The target is the high frequency lysogenization protein HflD homolog from Gammaproteobacteria.

Target sequence: MNYHHITLSLAGVFQGIHQVIRIVDSGYENESELEPLLHSLLKLEADDVIDIYGSVSHVERGLTLIRDQLQHGASGKSPVLGRYVATVLNLERQLSKQSGMLDVIAARITNIKRLTEHTNVLDETILKAIADLYTDTISNLNLRIQVVGNPERLKQPLIQNKIRSALFCSIRSAVLWRQLGGKRRQLIFQRKHLVSTANEILESINTPYTR

Starting nanobody binder, numbered sequentially like the target: QVQLQESGGGLVQAGGSLRLSCAASERISRFMAMGWFRQGPGKEREFAAAISLLSGKTYYADSVKGRFTISRDNDKNTVYLQMNSLKPDDTAVYYCAARRPLWGLFSRSESSYDYWGQGTQVTVSS

Predicted complex (target, then binder):
């Protein structure tokens, strides 16, 4: 069990949910924090965890969120963040039992990835393709994430597409997290270990790479 | 129900060659990866080679690198293992395996493969 890898993948989950919250609250994602996650969603295979995200620094926000959230009591620093993360982990577990749905996702992601050869991954057409796939698959699971916010903003198609894309990125990271030995009990009983691991990784980002 | 059928095993002299085939009962493009494991007399089953069916990237155990070549034919739903410069230590039952799960990391572990053939014997005489 590699706790660095578990913590990196969990950071991907937290970072995607953070983008959902930003989009709900302001209408805008942080592109530098979302873009690596979108690439991770479209990457159906890799040899190593770091290759999924491209760089450890690409999940720096998620690592910070883990540290800050898990240092606080059972509810965490942000109850909304905690609830969405828990729901994503439950959604992933349901998804893992749906072999037909996983086949659809793989085929559609292959097509979307081809489109990104000529179109930026943040482009509205790519976000719509990802969101349509979410609607055709994840939205048919028995559990739904209820995103609460300003109805006038949340009814806009682009906002919906961004939220669904960010949610999908978190689910993708949850798949990796479970594969790496991530368990929900770690978020309850091993919080200090996760926090110390996140700190170790964050310190490596802030240290010169010549080591 | 996915079925994998190996063929091409047999007896060969050291320095010789064999080509193993693994035919799948469905389109191999629906798997993330296919590969070969082998179990020699009195040994545990070990990874030999694999190919990503998404990217075409190939992976080899150090013991076979440079001598074995894995390839695929999507039209025939078949993966091949070309084995050259065979050694007595290559004597084993060779198993075809396939992996379906989405968003996975590549793994040399047999626990990462969901479907298995029955195996074909390769015997390399000195």
């Amino acid at each position: 069990m590699n706790y660095h890898h578990i913590t990196l993948s969990l950071a991907g989950v937290f970072q995607g949910i953070h983008q959902v919250i930003r989009i709900v609250d302001s209408g805008y994602e942080n592109e530098s924090e979302l873009e690596p996650l979108l690439h991770s969603l479209l990457k159906l295979e890799a040899d190593d965890v770091i290759d999924i995200y491209g760089s450890v620094s690409h999940v720096e926000r998620g690592l910070t969120l883990i540290r800050d959230q898990l240092q606080h009591g059972a509810s965490g620093k942000s109850p909304v963040l905690g609830r969405y993360v828990a729901t994503v982990l439950n959604l992933e577990r349901q998804l893992s039992k749906q072999s037909g749905m996983l086949d659809v996702i793989a085929a559609r992601i292959t097509n979307i990835k081809r489109l990104t050869e000529h179109t930026n991954v943040l482009d509205e057409t790519i976000l719509k393709a990802i969101a349509d796939l979410y609607t055709d698959t994840i939205s048919n699971l028995n559990l739904r994430i209820q995103v609460v916010g300003n109805p006038e903003r949340l009814k806009q198609p682009l906002i919906q597409n961004k939220i669904r894309s960010a949610l999908f990125c978190s689910i993708r990271s949850a798949v990796l997290w479970r594969q790496l030995g991530g368990k929900r009990r770690q978020l309850i009983f091993q919080r200090k270990h996760l926090v110390s691991t996140a700190n170790e990784i964050l310190e490596s980002i802030n240290t010169p790479y010549t080591r | 129900q996915v079925q994998l059928q190996e063929s091409g095993g047999g007896l060969v002299q050291a320095g010789g060659s064999l080509r193993l085939s693994c035919a799948a009962s469905e389109r191999i493009s629906r798997f993330m990866a296919m590969g070969w494991f082998r179990q020699g007399p009195g040994k545990e089953r070990e990874f030999a080679a694999a190919i990503s069916l998404l990217s075409g990237k190939t992976y080899y155990a150090d013991s076979v690198k440079g001598r074995f070549t894995i390839s695929r034919d999507n039209d025939k739903n078949t993966v091949y293992l070309q084995m050259n410069s065979l050694k007595p230590d290559d004597t084993a039952v060779y198993y075809c395996a396939a992996r379906r799960p989405l968003w996975g990391l590549f793994s040399r572990s047999e626990s990462s493969y969901d479907y298995w053939g029955q195996g074909t014997q390769v015997t390399v005489s000195s």

All structures and binding outcomes here are a model's predictions, not measurements.

## Candidate 1

The binder takes leucine in place of Arg30, threonine in place of Ser55 and serine in place of Gly104. Arg30 forms a salt bridge with target Asp103, Ser55 hydrogen-bonds to target Glu45, and Gly104 grazes target Leu44, Glu45, Ala46 and Gln179.

Predicted binding is reduced, so the starting sequence remains the working design. No reliable pose emerges, and the cause is unresolved.

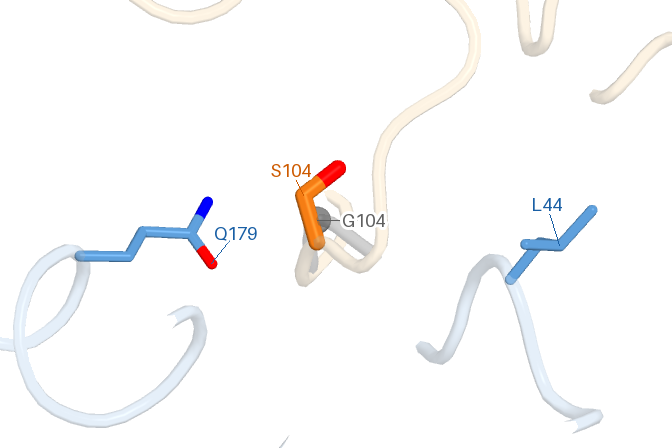
Serine in place of Gly104 near target Leu44 and Gln179, with the old residue gray, the new orange and the target blue. Here and below, any dashes link polar atoms that lie close in one sampled model; the text goes by what most predictions agree on, which may be fewer bonds.

## Candidate 2

The mutations are arginine in place of Lys57, alanine in place of Leu102 and asparagine in place of Phe106. Lys57 pairs with target Asp47, binder Leu102 rests against the target's Leu44, Leu102, Ile105 and Ala106, and Phe106 bonds backbone to backbone with target Ala46.

Predicted binding is essentially unchanged, and the mutations are not kept. Arg57 preserves the salt bridge, while Ala102 and Asn106 only brush the target. Arg30 also loses its salt bridge, suggesting that it is dispensable.

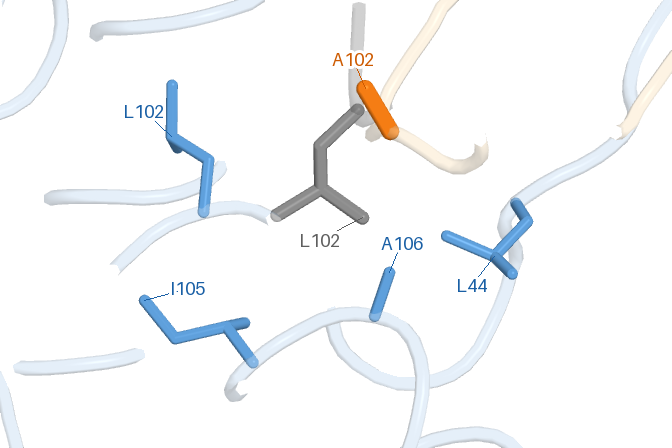
Alanine in place of binder Leu102, with target Leu44, Leu102, Ile105 and Ala106.

## Candidate 3

This candidate has tyrosine in place of Met32, aspartate in place of Arg100 and phenylalanine in place of Trp103. Met32 touches target Leu44, and Arg100 pairs with target Asp103. Trp103 sits among target Leu41, Leu44, Ile105, Ile109, Phe168, Arg172 and Val175, hydrogen-bonding to the Leu41 backbone.

It ranks worse and is dropped. There is no dependable pose. Aspartate may repel target Asp103, and phenylalanine lacks tryptophan's ring NH, but the effects cannot be separated.

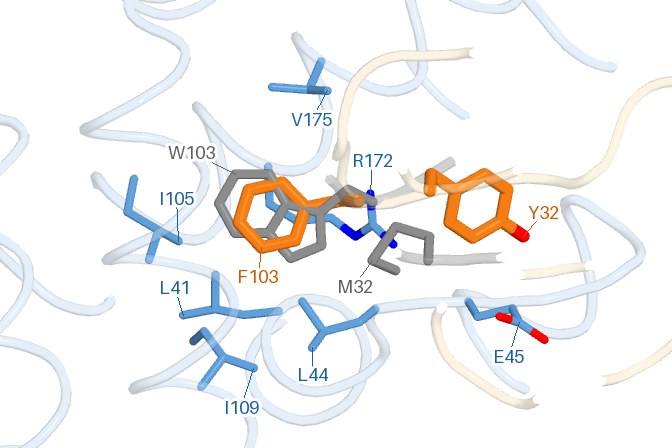
Phenylalanine in place of Trp103 and tyrosine in place of Met32, with target Leu41, Leu44, Glu45 and Arg172.

## Candidate 4

Lysine goes in place of Arg30, valine in place of Leu105 and proline in place of Phe106. Arg30 pairs with target Asp103, and Phe106 bonds to the target's Ala46 backbone. Leu105 nestles against target Ala46, Asp48, Val49, Ile52 and Leu176, its backbone bonding to Gln179.

Predicted affinity is lower, and the working design stands. Val105 reaches only Ala46 and Asp48, Lys30 has no stable partner, and Pro106, lacking a backbone NH, merely grazes Ala46. Any of these losses could contribute.

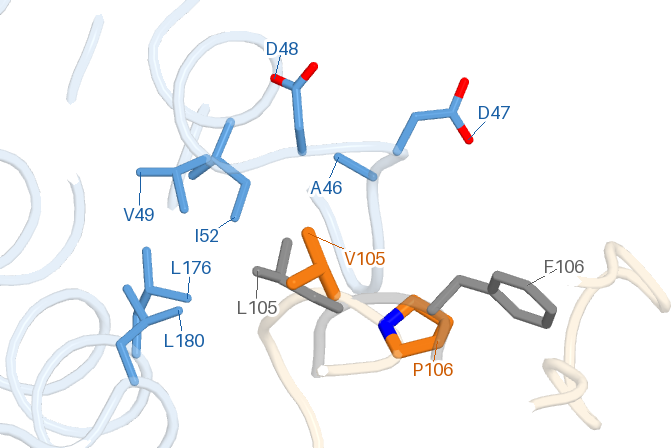
Valine in place of Leu105 and proline in place of Phe106, with target Ala46, Asp48, Val49, Ile52 and Leu176.

## Candidate 5

The only mutation is aspartate in place of Trp103, the CDR3 residue occupying the pocket around target Leu41, Ile105 and Phe168.

This candidate is predicted to bind far worse and is discarded. The model cannot place it reliably. A small, charged side chain probably leaves the largely hydrophobic pocket unfilled and is costly to remove from water.

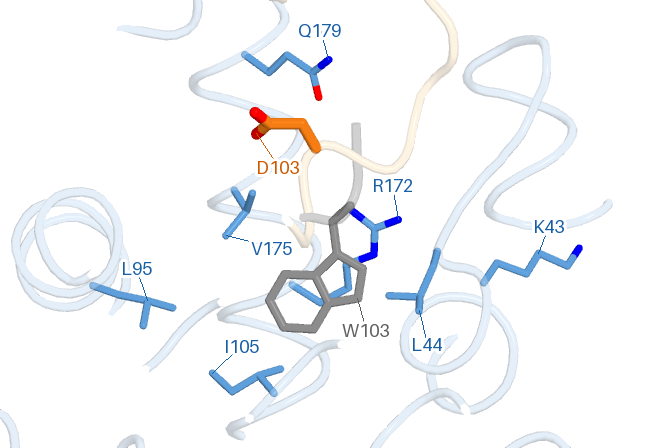
Aspartate in place of Trp103, with target Leu44, Ile105, Arg172 and Val175.

## Candidate 6

In CDR2, alanine goes in place of Leu54, which lies against target Leu44 and Glu45.

The candidate ranks worse, so leucine stays. Ala54 only skims Glu45, and binder Leu105 loses its backbone bond to target Gln179. Alanine seems too short to cover this part of the target loop.

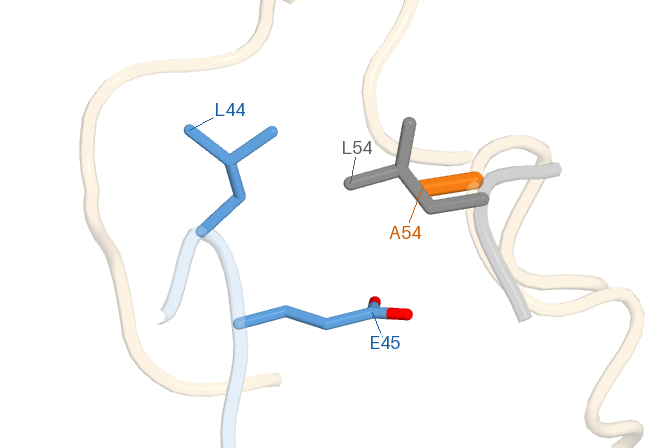
Alanine in place of Leu54, beside target Leu44 and Glu45.

## Candidate 7

The binder receives glutamate in place of Met32, a CDR1 residue resting on target Leu44.

Predicted binding is reduced, and glutamate is not kept. No trustworthy pose shows why, though a negative charge near target Glu45 is plausibly unfavorable.

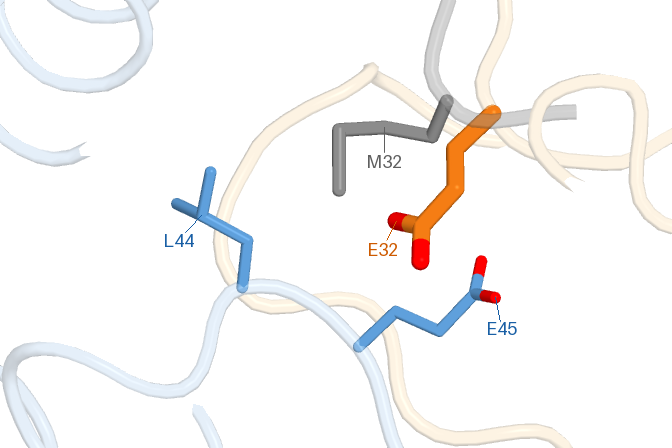
Glutamate in place of Met32, with target Leu44 and Glu45.

## Candidate 8

Methionine goes in place of binder Leu102, which contacts the target's Leu44, Leu102, Ile105 and Ala106.

It ranks about the same, leaving the working design as it is. Met102 makes only glancing contact with target Leu44, Leu102 and Val175. As in candidate 2, close packing by this side chain appears optional: a visible contact need not contribute much.

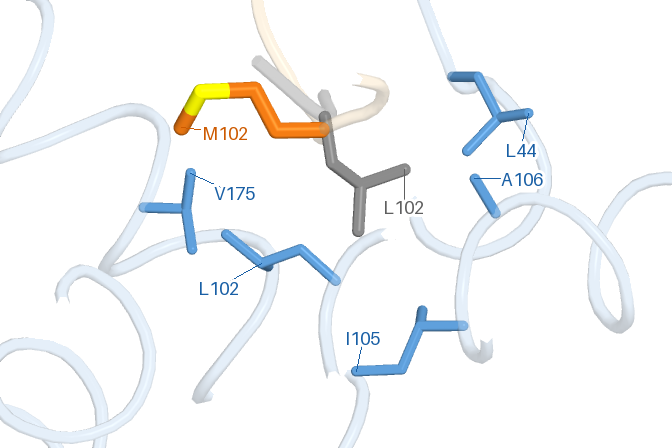
Methionine in place of binder Leu102, with target Leu44, Leu102, Ile105, Ala106 and Val175.

## Candidate 9

This candidate combines alanine in place of Leu102, asparagine in place of Phe106 and phenylalanine in place of Ser112. Binder Leu102 touches the patch just described, Phe106 bonds to the target's Ala46 backbone, and Ser112 has no lasting contact.

Predicted affinity is higher, and this becomes the working design. Asn106 keeps the backbone bond and adds packing and a hydrogen bond with target Glu45. Phe112 leans on target Gln179, binder Arg99 bonds to the target's Leu44 backbone, and Ala102 makes little contact. Comparison with candidate 2 hints that Phe112 helps, but that candidate also mutates Lys57, so the credit is uncertain.

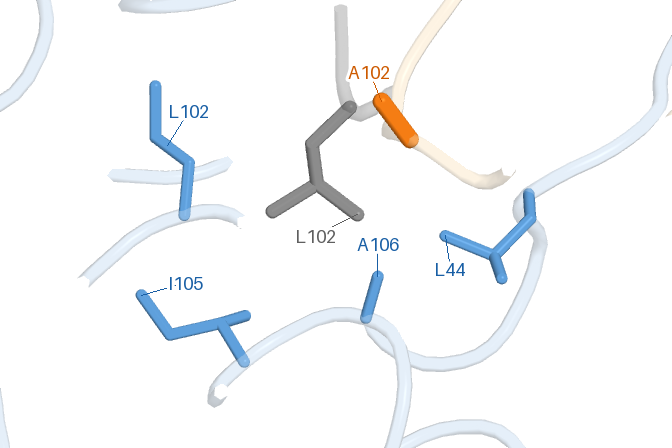
Alanine in place of binder Leu102, beside target Leu44, Leu102, Ile105 and Ala106.

## Candidate 10

The mutations are arginine in place of Lys57, asparagine in place of Tyr59 and tyrosine in place of Trp103. Lys57 pairs with target Asp47, Tyr59 lies against and hydrogen-bonds to that same aspartate, and Trp103 fills its pocket.

The candidate is predicted to bind worse and is set aside. Arg57 keeps the salt bridge, but Asn59 scarcely reaches Asp47. Tyr103 still bonds to target Leu41 yet loses Ile105, Ile109 and Phe168. Poorer pocket filling, reduced contact with Asp47, or both may be responsible.

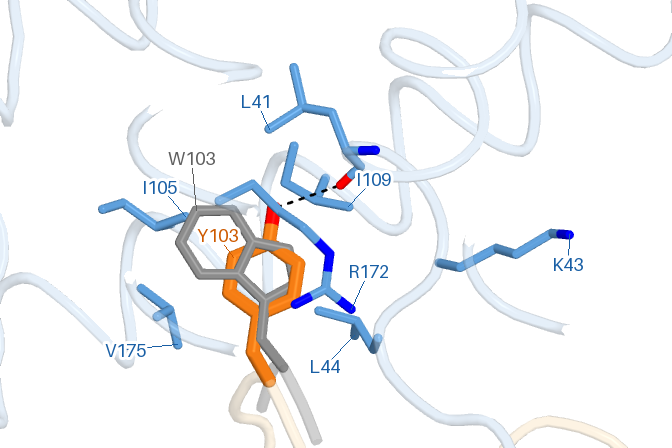
Tyrosine in place of Trp103, with target Leu41, Lys43, Ile105 and Ile109.

## Candidate 11

Tyrosine goes in place of Met32, arginine in place of Lys57 and phenylalanine in place of Trp103. Met32 now touches target Leu44 and Glu45, Lys57 pairs with target Asp47, and Trp103 bonds to target Leu41 within the pocket.

Predicted affinity is far lower, and nothing is carried forward. No convincing pose is found. The mutations shared with candidate 3, at positions 32 and 103, are the likelier causes, though neither is tested alone.

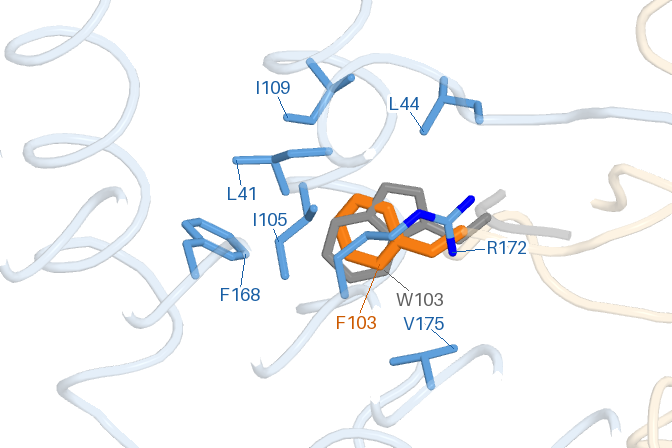
Phenylalanine in place of Trp103, with target Leu41, Ile105, Ile109 and Phe168.

## Candidate 12

The binder takes tryptophan in place of Tyr59, serine in place of Arg99 and aspartate in place of Trp103. The old residues engage the target's Asp47, Leu44 backbone and hydrophobic pocket, respectively.

It ranks far worse and is dropped. Its pose is uncertain. Aspartate at binder position 103 could suffice to explain this, given candidate 5, so little can be learned about the other mutations.

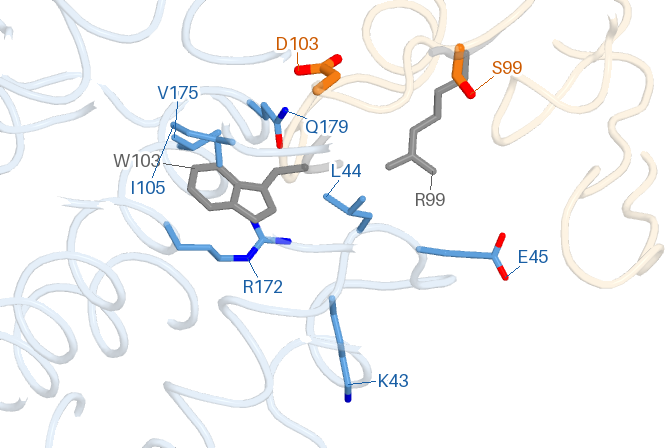
Aspartate in place of Trp103 and serine in place of Arg99, laid onto the working design's pose near target Leu44, Glu45 and Arg172.

## Candidate 13

Glutamine goes in place of Met32, which rests against target Leu44 and Glu45.

Predicted binding is improved, and Gln32 joins the working design. It touches those residues only lightly, while binder Arg99 and Phe112 lose their target contacts, so the contacts do not explain the gain. Glutamine resembles the glutamate of candidate 7 without the charge. Although the backgrounds differ, this suggests that the site accepts polarity more readily than negative charge.

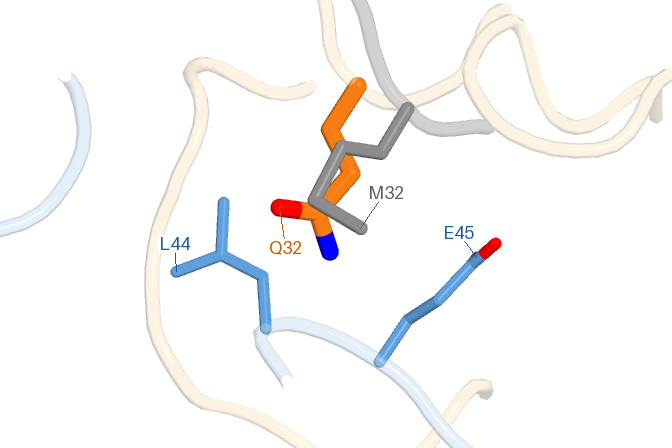
Glutamine in place of Met32, beside target Leu44 and Glu45.

## Candidate 14

CDR3 receives proline in place of Arg108, glutamate in place of Ser111 and valine in place of Tyr113. None of the old residues contacts the target consistently.

The candidate ranks better and becomes the working design. The new residues also lack stable contacts. Elsewhere, binder Pro101 settles against target Asp103 and Ala106, and Ser55 bonds to target Glu45, while binder Trp103 and Gly104 lose backbone bonds. The mutations may act indirectly by shaping the loop, but none can be singled out.

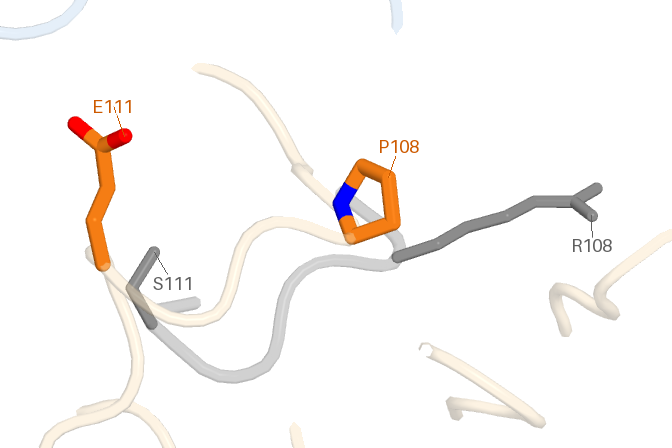
Proline in place of Arg108 and glutamate in place of Ser111, with no target residue near enough to draw.

## Candidate 15

The mutation is lysine in place of Leu54, which covers target Leu44 and Glu45.

Predicted binding is greatly reduced, and leucine is retained. Lys54 only brushes Glu45, forming no salt bridge despite the opposite charges. Together with candidate 6, this suggests that the position needs hydrophobic bulk.

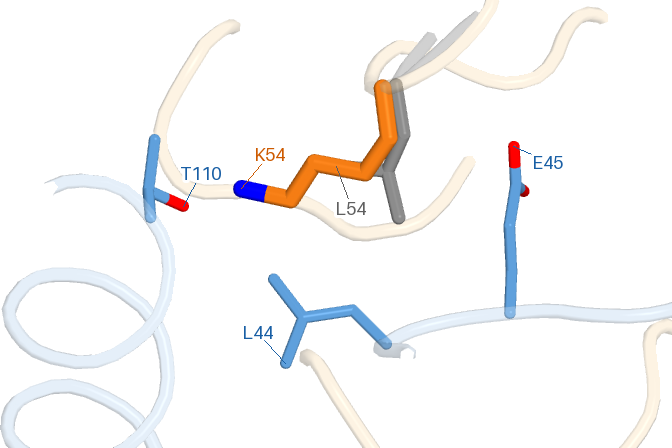
Lysine in place of Leu54, with target Leu44, Glu45 and Thr110.

## What the target wants

The best design overall is candidate 14, predicted to bind far better than the start. It carries Gln32, Ala102, Asn106, Pro108, Glu111, Phe112 and Val113.

Final sequence: QVQLQESGGGLVQAGGSLRLSCAASERISRFQAMGWFRQGPGKEREFAAAISLLSGKTYYADSVKGRFTISRDNDKNTVYLQMNSLKPDDTAVYYCAARRPAWGLNSPSEEFVDYWGQGTQVTVSS

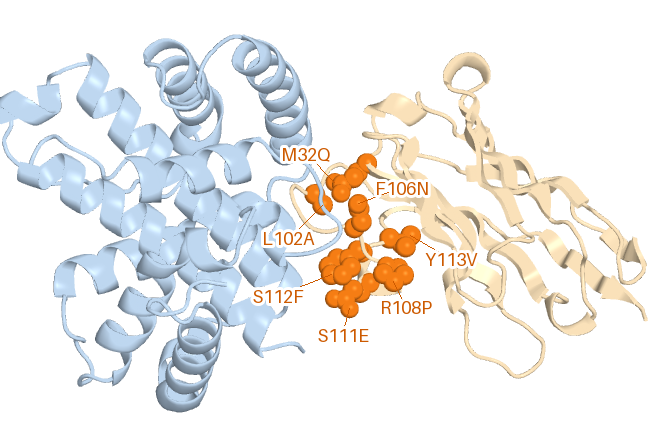
The final complex, with the target pale blue, the binder pale orange and side chains that differ from the start as orange spheres.

The predictions favor tryptophan at binder position 103, filling the pocket around target Leu41, Ile105, Ile109 and Phe168 while bonding to the Leu41 backbone. Every candidate replacing it ranks worse, although only aspartate is tested alone. Leucine appears to suit binder position 105, reaching target Val49, Ile52 and Leu176, and position 54, covering target Leu44 and Glu45.

Around these anchors, the favored design offers polar partners to the target's acidic residues. Binder Ser52, Ser55 and Asn106 meet Glu45; binder Lys57, Tyr59 and Asn106 meet Asp47; and binder Arg100 pairs with Asp103. Binder Pro101 and Phe112 add packing in the final model.

Neutral glutamine is favored at binder position 32, position 102 appears tolerant, and CDR3 residues outside the interface are worth varying. The predictions argue against an acid at 32 or 103, against alanine or lysine at 54 and, less conclusively, against smaller aromatic rings at 103.